Mutating a nanobody against a PucR helix-turn-helix protein

The surface covered by this nanobody was a helical face of the PucR C-terminal helix-turn-helix domain-containing protein from Selenomonas ruminantium, where acidic and amide side chains lay beside nonpolar ones. All structures and binding outcomes here were computed, not measured.

Target sequence: MSLGRFHHPENGITCYEDLGVLKLLSHIRIEELDDFVQETLGPLVAYDDANKTDYLRTLEIYFQENESLPKAAERMFIHANTLRNRLKKIQDVLGVDLNRADRRVRFYVACQALRIIQHP

Starting nanobody sequence: QVQLVESGGGLVQAGGTLKLSCAASGSISSFKLLAWYRQAPGKQRELVASILSDGVTVYADSVKGRFTISKDNAENTLYLRMNSLKPEDTAVYYCKAERRILRPGDDYWGQGTQVTVSS

Backbone model:
């Protein structure tokens, strides 16, 4: 059973080479990662601080659940309609349409980069 | 090390306008985020408005549409124009500069300027 591509233990040694996107990002200078995350997620971070919301965490969970609205809502213990409304607000704050695949990829990668910055 | 000094506070009647300034002793162009916070008597300090290094602005819902944050990199000054002021806007206003939004600890704060809105 795979624990997803994130962790795939082998012979008692964690094989980080199987963590494609995170492996690639881990070799980028922290300053470059920070600039990318700031440009991409900065408005949402500032919005959460100003309004005492947790929409950045909501977006992270959504991507962790492979953009499955039902699975993300279940993990957050909220109704799917509530999550849908949060995602609409997140899109408004970021000024983007997350239904476009090229936009989703950018924000997914930004969330992965944020994890590296916060847990080096 | 950067020092921040607020000015422009004072007493104003409800419905009035006030412009706050925050003068920095050094360059503000290297900061990822500049912000105004406020603290009313007996309350916790709260974010009012932010301006990111690329010019994007974010506001608390309670002030959106009434307040405008701006900056002048050449003069190393952050501004807050406050329109349609209400008594609940009464607070000490602080400016803040952050070098990195996502890794706090490199923050600079001003000493504050009092804004009092009378009914």
């Amino acid at each position: 059973m795979s624990l997803g591509r994130f962790h795939h233990p082998e012979n008692g040694i964690t094989c980080y080479e199987d963590l494609g996107v995170l492996k690639l990002l881990s070799h980028i200078r922290i300053e470059e990662l920070d600039d990318f995350v700031q440009e991409t997620l900065g408005p949402l971070v500032a919005y959460d601080d100003a309004n005492k919301t947790d929409y950045l965490r909501t977006l992270e969970i959504y991507f962790q659940e492979n953009e499955s609205l039902p699975k993300a809502a279940e993990r957050m213990f909220i109704h799917a309609n509530t999550l849908r409304n949060r995602l609409k607000k997140i899109q408004d704050v970021l000024g983007v349409d997350l239904n476009r695949a090229d936009r989703r990829v950018r924000f997914y990668v930004a969330c992965q980069a944020l994890r590296i910055i916060q847990h080096p | 090390q950067v020092q921040l000094v607020e000015s422009g506070g004072g007493l104003v009647q409800a419905g009035g306008t006030l412009k706050l300034s925050c003068a920095a002793s050094g360059s503000i162009s290297s900061f990822k985020l500049l912000a105004w916070y406020r603290q009313a008597p007996g309350k916790q300090r709260e974010l009012v408005a932010s301006i990111l290094s690329d010019g994007v602005t974010v506001y608390a819902d309670s002030v959106k549409g009434r307040f405008t944050i701006s900056k002048d990199n050449a003069e190393n000054t952050l501004y807050l124009r406050m329109n349609s002021l209400k008594p609940e806007d009464t607070a000490v206003y602080y400016c803040k500069a952050e070098r990195r939004i996502l890794r706090p600890g490199d923050d600079y704060w001003g000493q504050g300027t009092q804004v009092t809105v009378s009914s």

Residues are numbered sequentially along each chain, not by an antibody scheme. In the starting model, the binder's CDR3 loop lay against target D34, V37, Q38, V45, L114 and I117. CDR2 covered target G42, P43, A46 and Y47, and the framework reached target D49, A50 and N51. From CDR1, binder K32 formed a salt bridge with target D35. Each trial mutated the current lead, meaning the best design up to that point.

Trial 1. The complex with the binder bearing I101->Q was predicted to be tighter than the starting one. In CDR3, isoleucine had packed against target Q38 and V45. Glutamine kept both contacts, packed on target G42, and hydrogen-bonded to Q38 and the G42 backbone. Its amide apparently used polar partners that a hydrocarbon could not. Binder R103 also gained packing on target D34, while binder Y37 lost a hydrogen bond to target D49. This variant became the current lead.

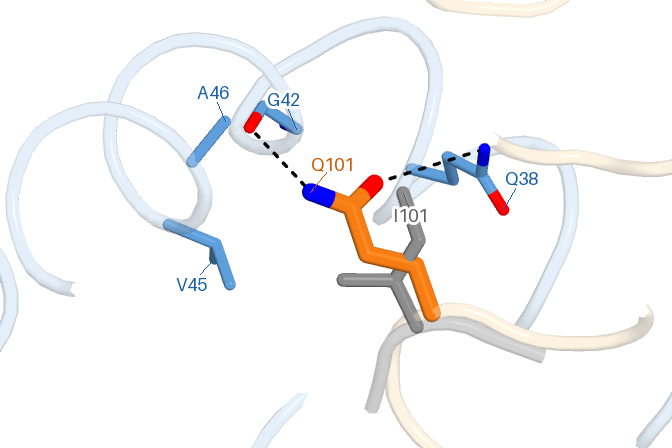
I101->Q near target Q38, G42, V45 and A46, with the old side chain gray, the new one orange and target residues blue. Each close-up shows one of several predicted models, with close polar atoms joined by dashes; the text follows the consensus of the predictions, so the two can differ.

Trial 2. For the S53->Y variant, the predicted result was a loss of binding relative to the current lead. This CDR2 serine had no steady contact with the target, and with tyrosine the binder could not be placed reliably. The ring may have been too bulky, but no contacts were available to show it. Serine stayed.

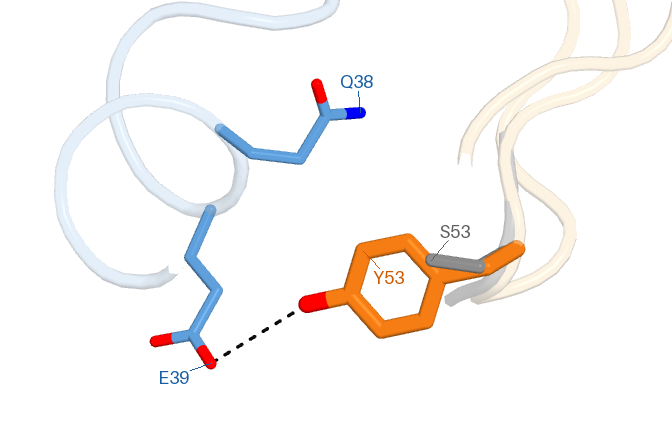
S53->Y beside target Q38 and E39.

Trial 3. The computed binding call for S53->N was no change. Asparagine only grazed target Q38, so this smaller polar replacement seemed to be tolerated without adding anything useful. It was not kept.

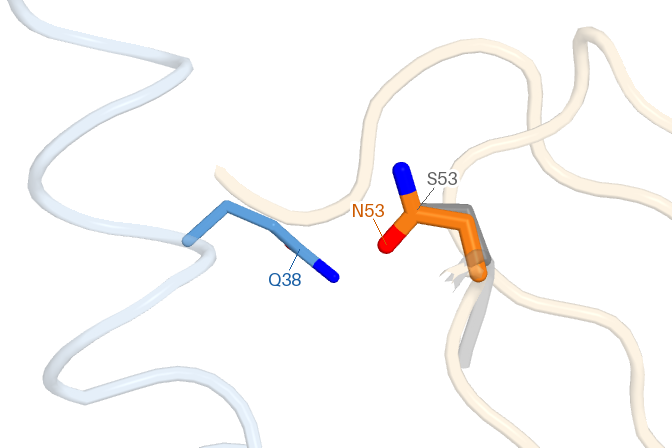
S53->N beside target Q38.

Trial 4. Binding was modelled for R100->Y, which hurt it badly. The CDR3 arginine had formed a salt bridge with target D34, whereas the tyrosine variant had no dependable binding geometry. Lost charge, a rigid ring that fitted poorly, or both could have been responsible, and this trial could not separate them. The mutation was dropped.

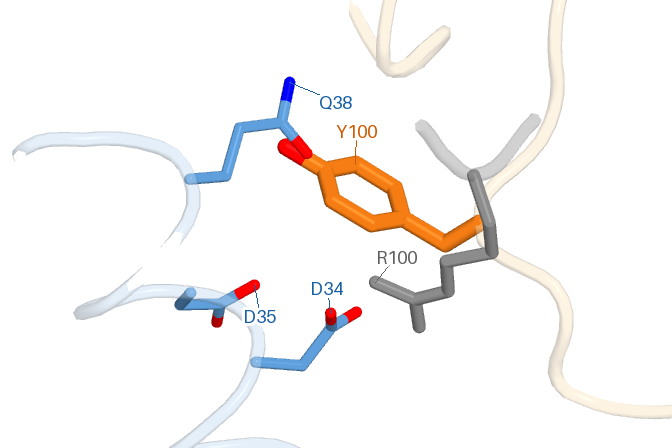
R100->Y near target D34, D35 and Q38, with the variant superimposed on the current lead's pose.

Trial 5. Given L52->M, the binder was expected to bind no differently. Both side chains packed from CDR2 onto target G42 and P43, suggesting that either nonpolar residue could cover this spot. In the binder, Y37 regained its hydrogen bond to target D49, while Y59 lost a backbone hydrogen bond to target N51. Leucine was retained.

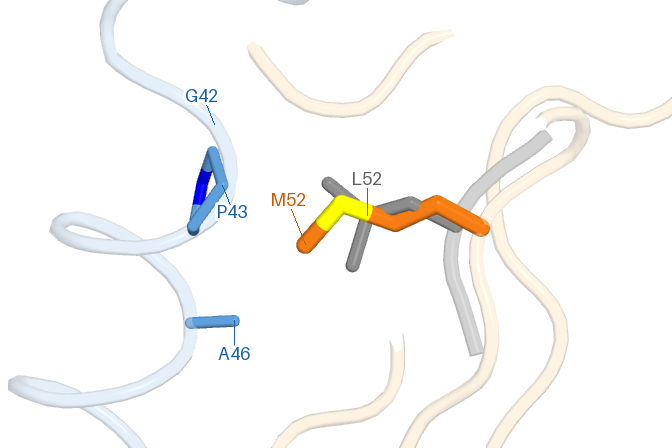
L52->M near target G42, P43 and A46.

Trial 6. Following L33->Q + L102->F, predicted affinity turned out higher. Binder position 33, in CDR1, only brushed target A46 before and after. In CDR3, L102 had packed on target V37, Q38 and V45, and phenylalanine extended this to L41, G42 and L114. A broad ring plausibly covered that largely nonpolar patch more fully, although neither mutation was tested alone. Both were carried into the current lead.

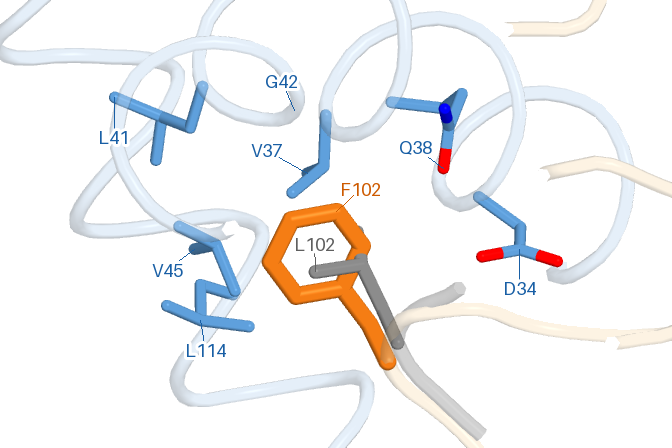
L102->F among target D34, V37, Q38, L41, G42, V45 and L114.

Trial 7. With K32->R + F102->P, the modelled complex was far looser than with the current lead. Binder K32 had paired with target D35 and packed on Q38, while F102 had covered the nonpolar patch. The variant could not be positioned with confidence. Arginine preserved the charge, whereas proline removed the aromatic ring and constrained the backbone, making it the likelier, though unproven, cause. Neither was kept.

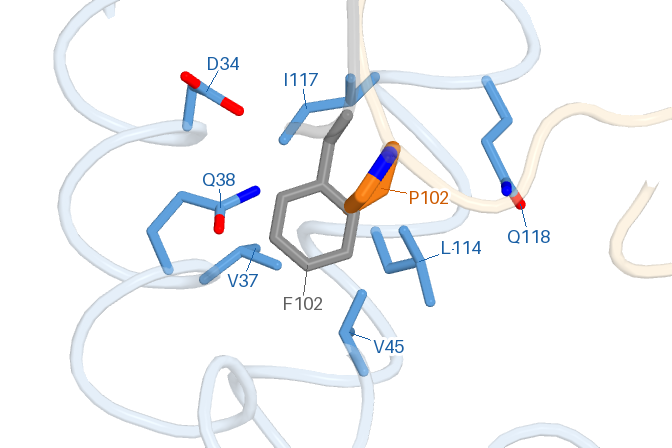
F102->P near target V37, Q38, V45, L114 and I117.

Trial 8. S53->N was examined again, now on the newer lead, and the predicted result was parity. Serine and asparagine each made only glancing contact with target Q38, consistent with a position at the rim of the interface. Serine remained.

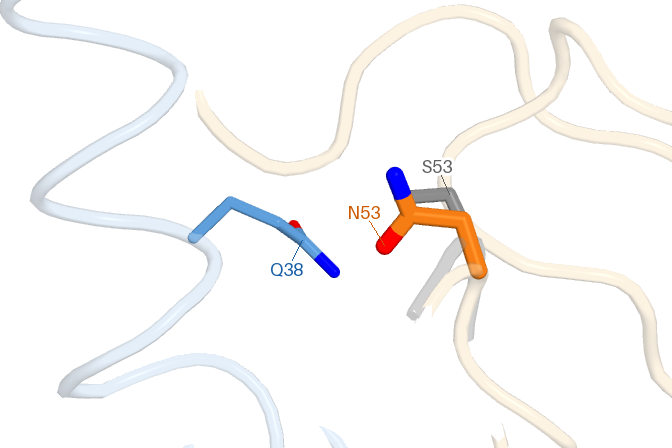
S53->N next to target Q38.

Trial 9. For F102->H, the computed call was a loss of binding. Histidine hydrogen-bonded to target D34 but gave up phenylalanine's packing across the nonpolar patch. Binder Q101 picked up target V45, while binder R103 lost target I117. A hydrogen bond from a smaller, more polar ring seemed a poor exchange for buried hydrophobic surface, and phenylalanine stayed.

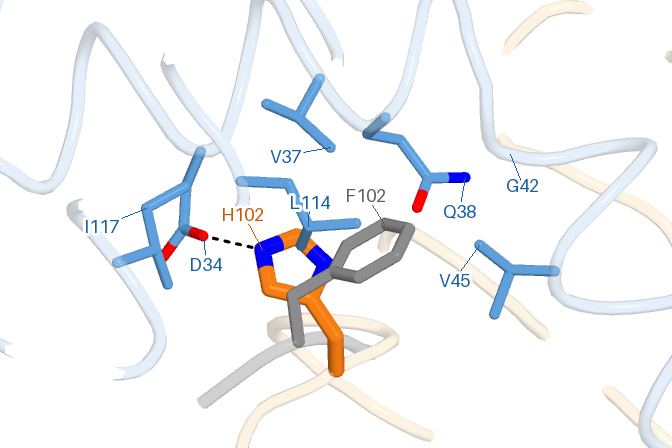
F102->H near target D34, V37, Q38, V45 and L114.

Trial 10. Evaluation of R103->N indicated that it hurt predicted binding. This CDR3 arginine had packed along target I30, D34 and I117. Asparagine scarcely reached I30 and D34 and left I117 behind. Binder F102 also gained contact with target D34 and lost L41 and G42. The shorter, neutral side chain probably lacked both the reach and the charge suited to this site. It was discarded.

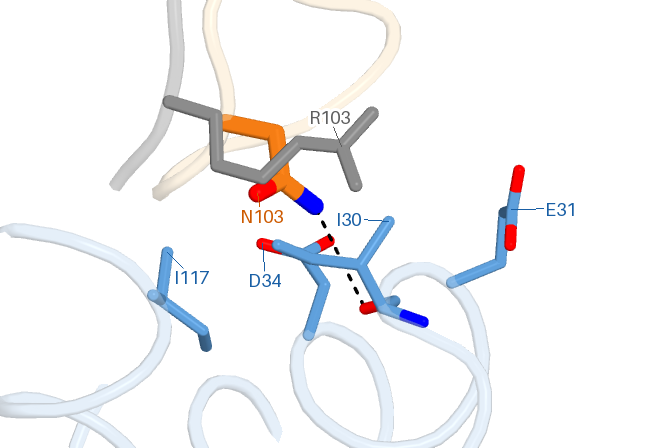
R103->N near target I30, E31, D34 and I117.

Trial 11. A binder given Q101->L + F102->Y was expected to bind worse. Leucine packed only on target Q38 and lost glutamine's hydrogen bonds. Tyrosine retained only target V45 and L114 from phenylalanine's patch, perhaps because its hydroxyl was hard to accommodate, and binder R103 lost target I117. Either mutation could have contributed, and neither was carried forward.

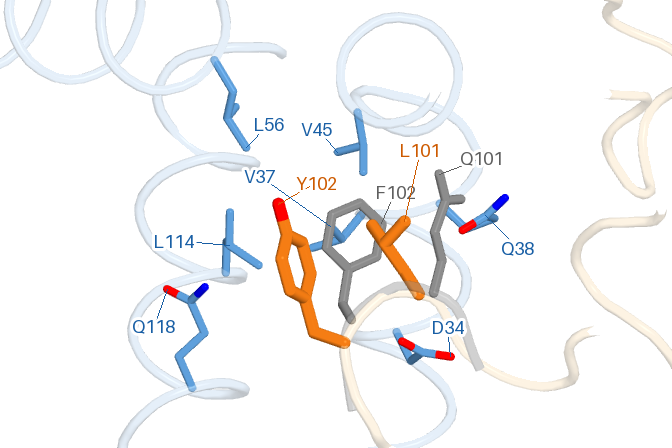
Q101->L + F102->Y near target V37, Q38, V45 and L114.

Trial 12. Computed affinity after D54->E + R103->F was much lower. In CDR2, aspartate had made no steady contact, and glutamate just grazed target Q38 and E39. F103 packed on the same target residues as arginine, but without a positive charge beside D34. Binder F102 lost target L41 and G42, and binder K64 came close to the like-charged target K89. Poorer electrostatics was a plausible explanation, though not one assignable to either mutation alone. Both were dropped.

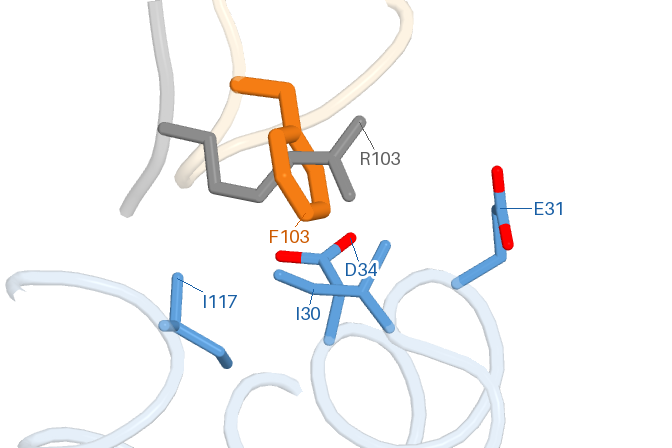
R103->F near target I30, E31, D34 and I117.

Trial 13. The complex bearing E98->A was predicted to be about as tight as with the current lead. Neither residue at this CDR3 position steadily touched the target. Binder R100 gained packing on target D34 and a salt bridge to D35, while binder F102 lost target L41 and G42, and binder R103 lost target I30. Since those F102 contacts vanished here at no net cost, their loss alone was a weak explanation for trials 10 and 12. Glutamate stayed.

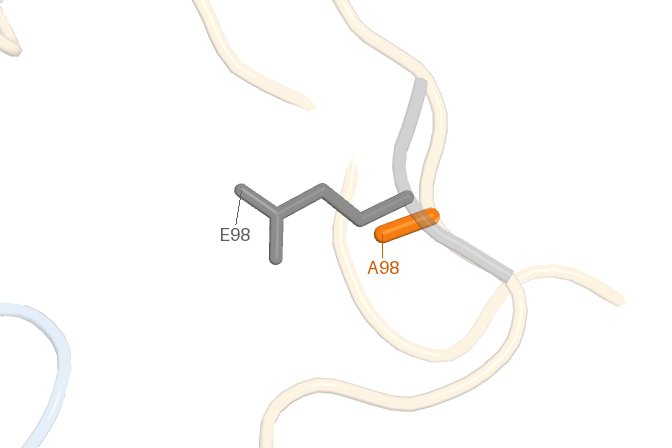
E98->A, with no target residue close enough to be drawn.

Trial 14. For the K32->E + F102->W variant, the modelled result was a large loss of binding. No reliable arrangement of the complex emerged. Glutamate put a negative charge where binder K32 had paired with target D35, and tryptophan may have been too large for the patch under F102. The two effects could not be separated, and the current lead stood.

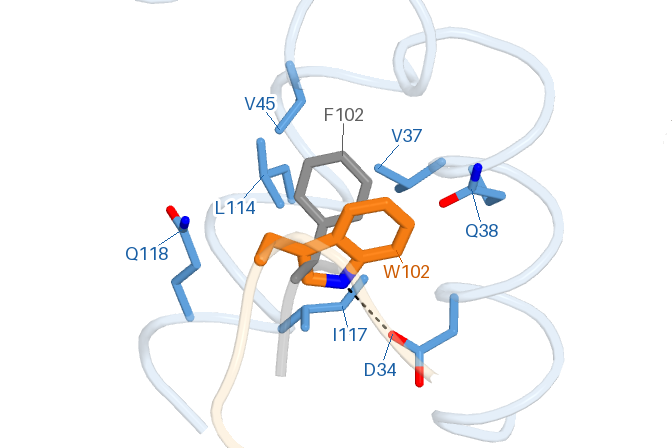
F102->W near target V37, Q38, V45, L114 and I117.

Trial 15. The predicted call for Y59->T + R103->P was a large loss of binding. In CDR2, binder Y59 had lightly touched target Y47, A50 and N51, while R103 had rested on target I30, D34 and I117. The variant had no trustworthy placement, so contacts could not show which mutation mattered. Neither was kept.

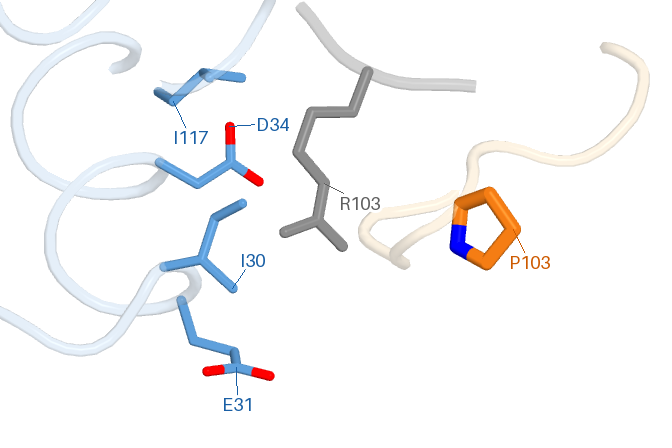
R103->P near target I30, E31, D34 and I117, with the variant superimposed on the current lead's pose.

Trial 16. Binding was modelled for S50->E + D54->E, which weakened it sharply. In CDR2, binder S50 had only skimmed target A46, and D54 had no steady partner. The variant's position on the target was uncertain. An extra, bulkier acidic residue facing an already acidic surface may have been unfavorable. Both designs containing D54->E fared badly, but it was never tested alone. The pair was discarded.

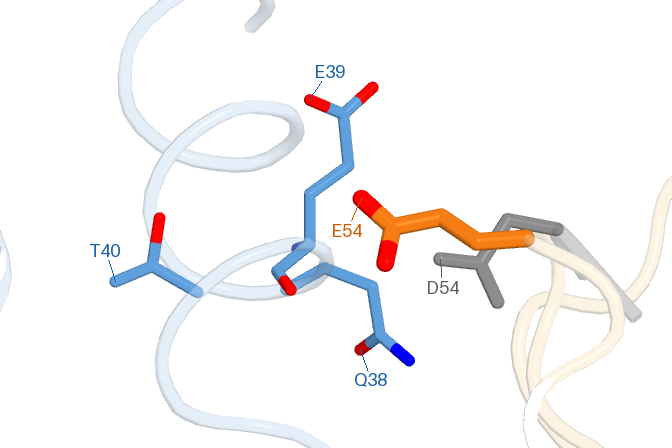
D54->E near target Q38, E39 and T40, with the variant superimposed on the current lead's pose.

Trial 17. Given R103->P alone, the binder was expected to bind far worse. Again no reliable complex emerged. Proline removed arginine's charge and its reach toward target I30, D34 and I117, and may have distorted CDR3. This mutation was therefore enough to account for trial 15, leaving the effect of Y59->T unknown. Arginine stayed.

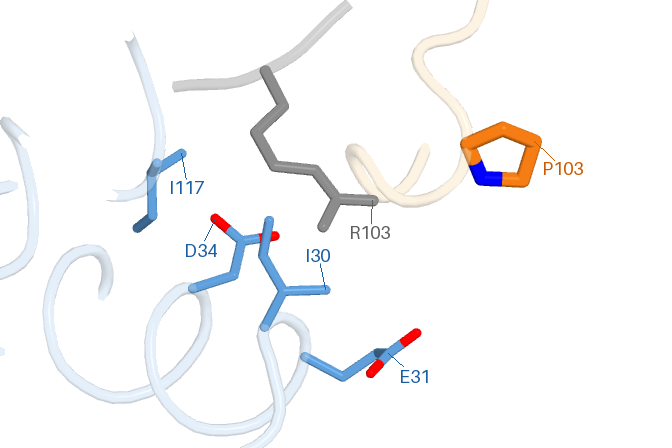
R103->P alone near target I30, E31, D34 and I117, with the variant superimposed on the current lead's pose.

Trial 18. Predicted affinity following R100->S turned out higher. In the current lead, R100 had only marginal contact with target D34, whereas serine hydrogen-bonded to it. A short hydroxyl side chain apparently suited this spot better than a long, loosely engaged one. This also suggested that tyrosine's shape, more than the lost charge, had been the problem in trial 4. The mutation was kept.

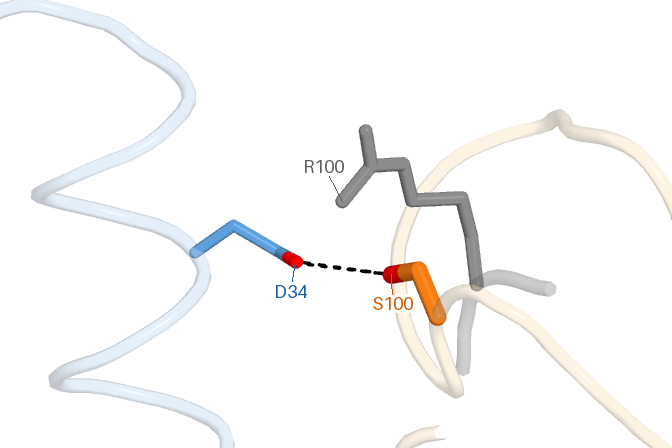
R100->S beside target D34.

The best design overall carried L33->Q + R100->S + I101->Q + L102->F. It was predicted to bind far better than the starting nanobody, with moderate confidence in the modelled interface.

Final nanobody sequence: QVQLVESGGGLVQAGGTLKLSCAASGSISSFKQLAWYRQAPGKQRELVASILSDGVTVYADSVKGRFTISKDNAENTLYLRMNSLKPEDTAVYYCKAERSQFRPGDDYWGQGTQVTVSS

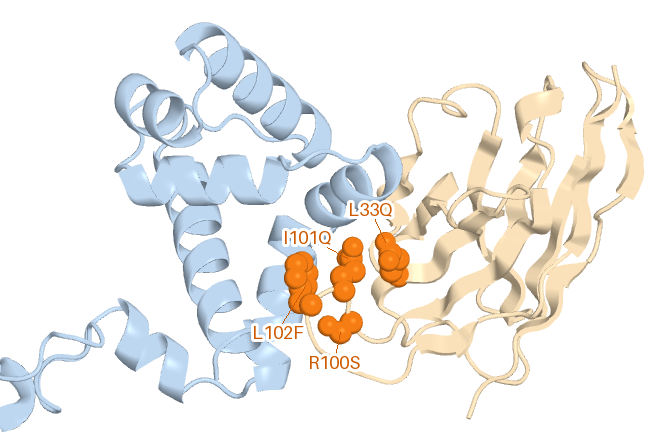
The whole final complex, with the target pale blue, the binder pale orange and side chains that differ from the start as orange spheres.

For this target, the predictions favored a CDR3 matched to neighboring polar and nonpolar sites. Binder position 100 did best with a small hydrogen-bond donor for target D34, and 101 with an amide reaching target Q38 and the G42 backbone. Position 102 favored a nonpolar phenyl ring over target V37, L41, V45 and L114. Position 103 favored arginine, which in the final model packed on target I30 and I117 and formed a salt bridge with D34.

Around that loop, the final model retained binder K32 against target D35, and the nonpolar binder residues L52, V56 and V58 around target P43. Binder Y37, L47, Y59, A60 and D61 covered the stretch from target A46 to N51, though most of these positions were never varied. The predictions argued against tyrosine at binder positions 53 and 100, histidine at 102, and asparagine or proline at 103. On the weaker evidence of paired mutations, they also discouraged proline, tyrosine or tryptophan at 102, leucine at 101, phenylalanine at 103, and glutamate at 32, 50 or 54.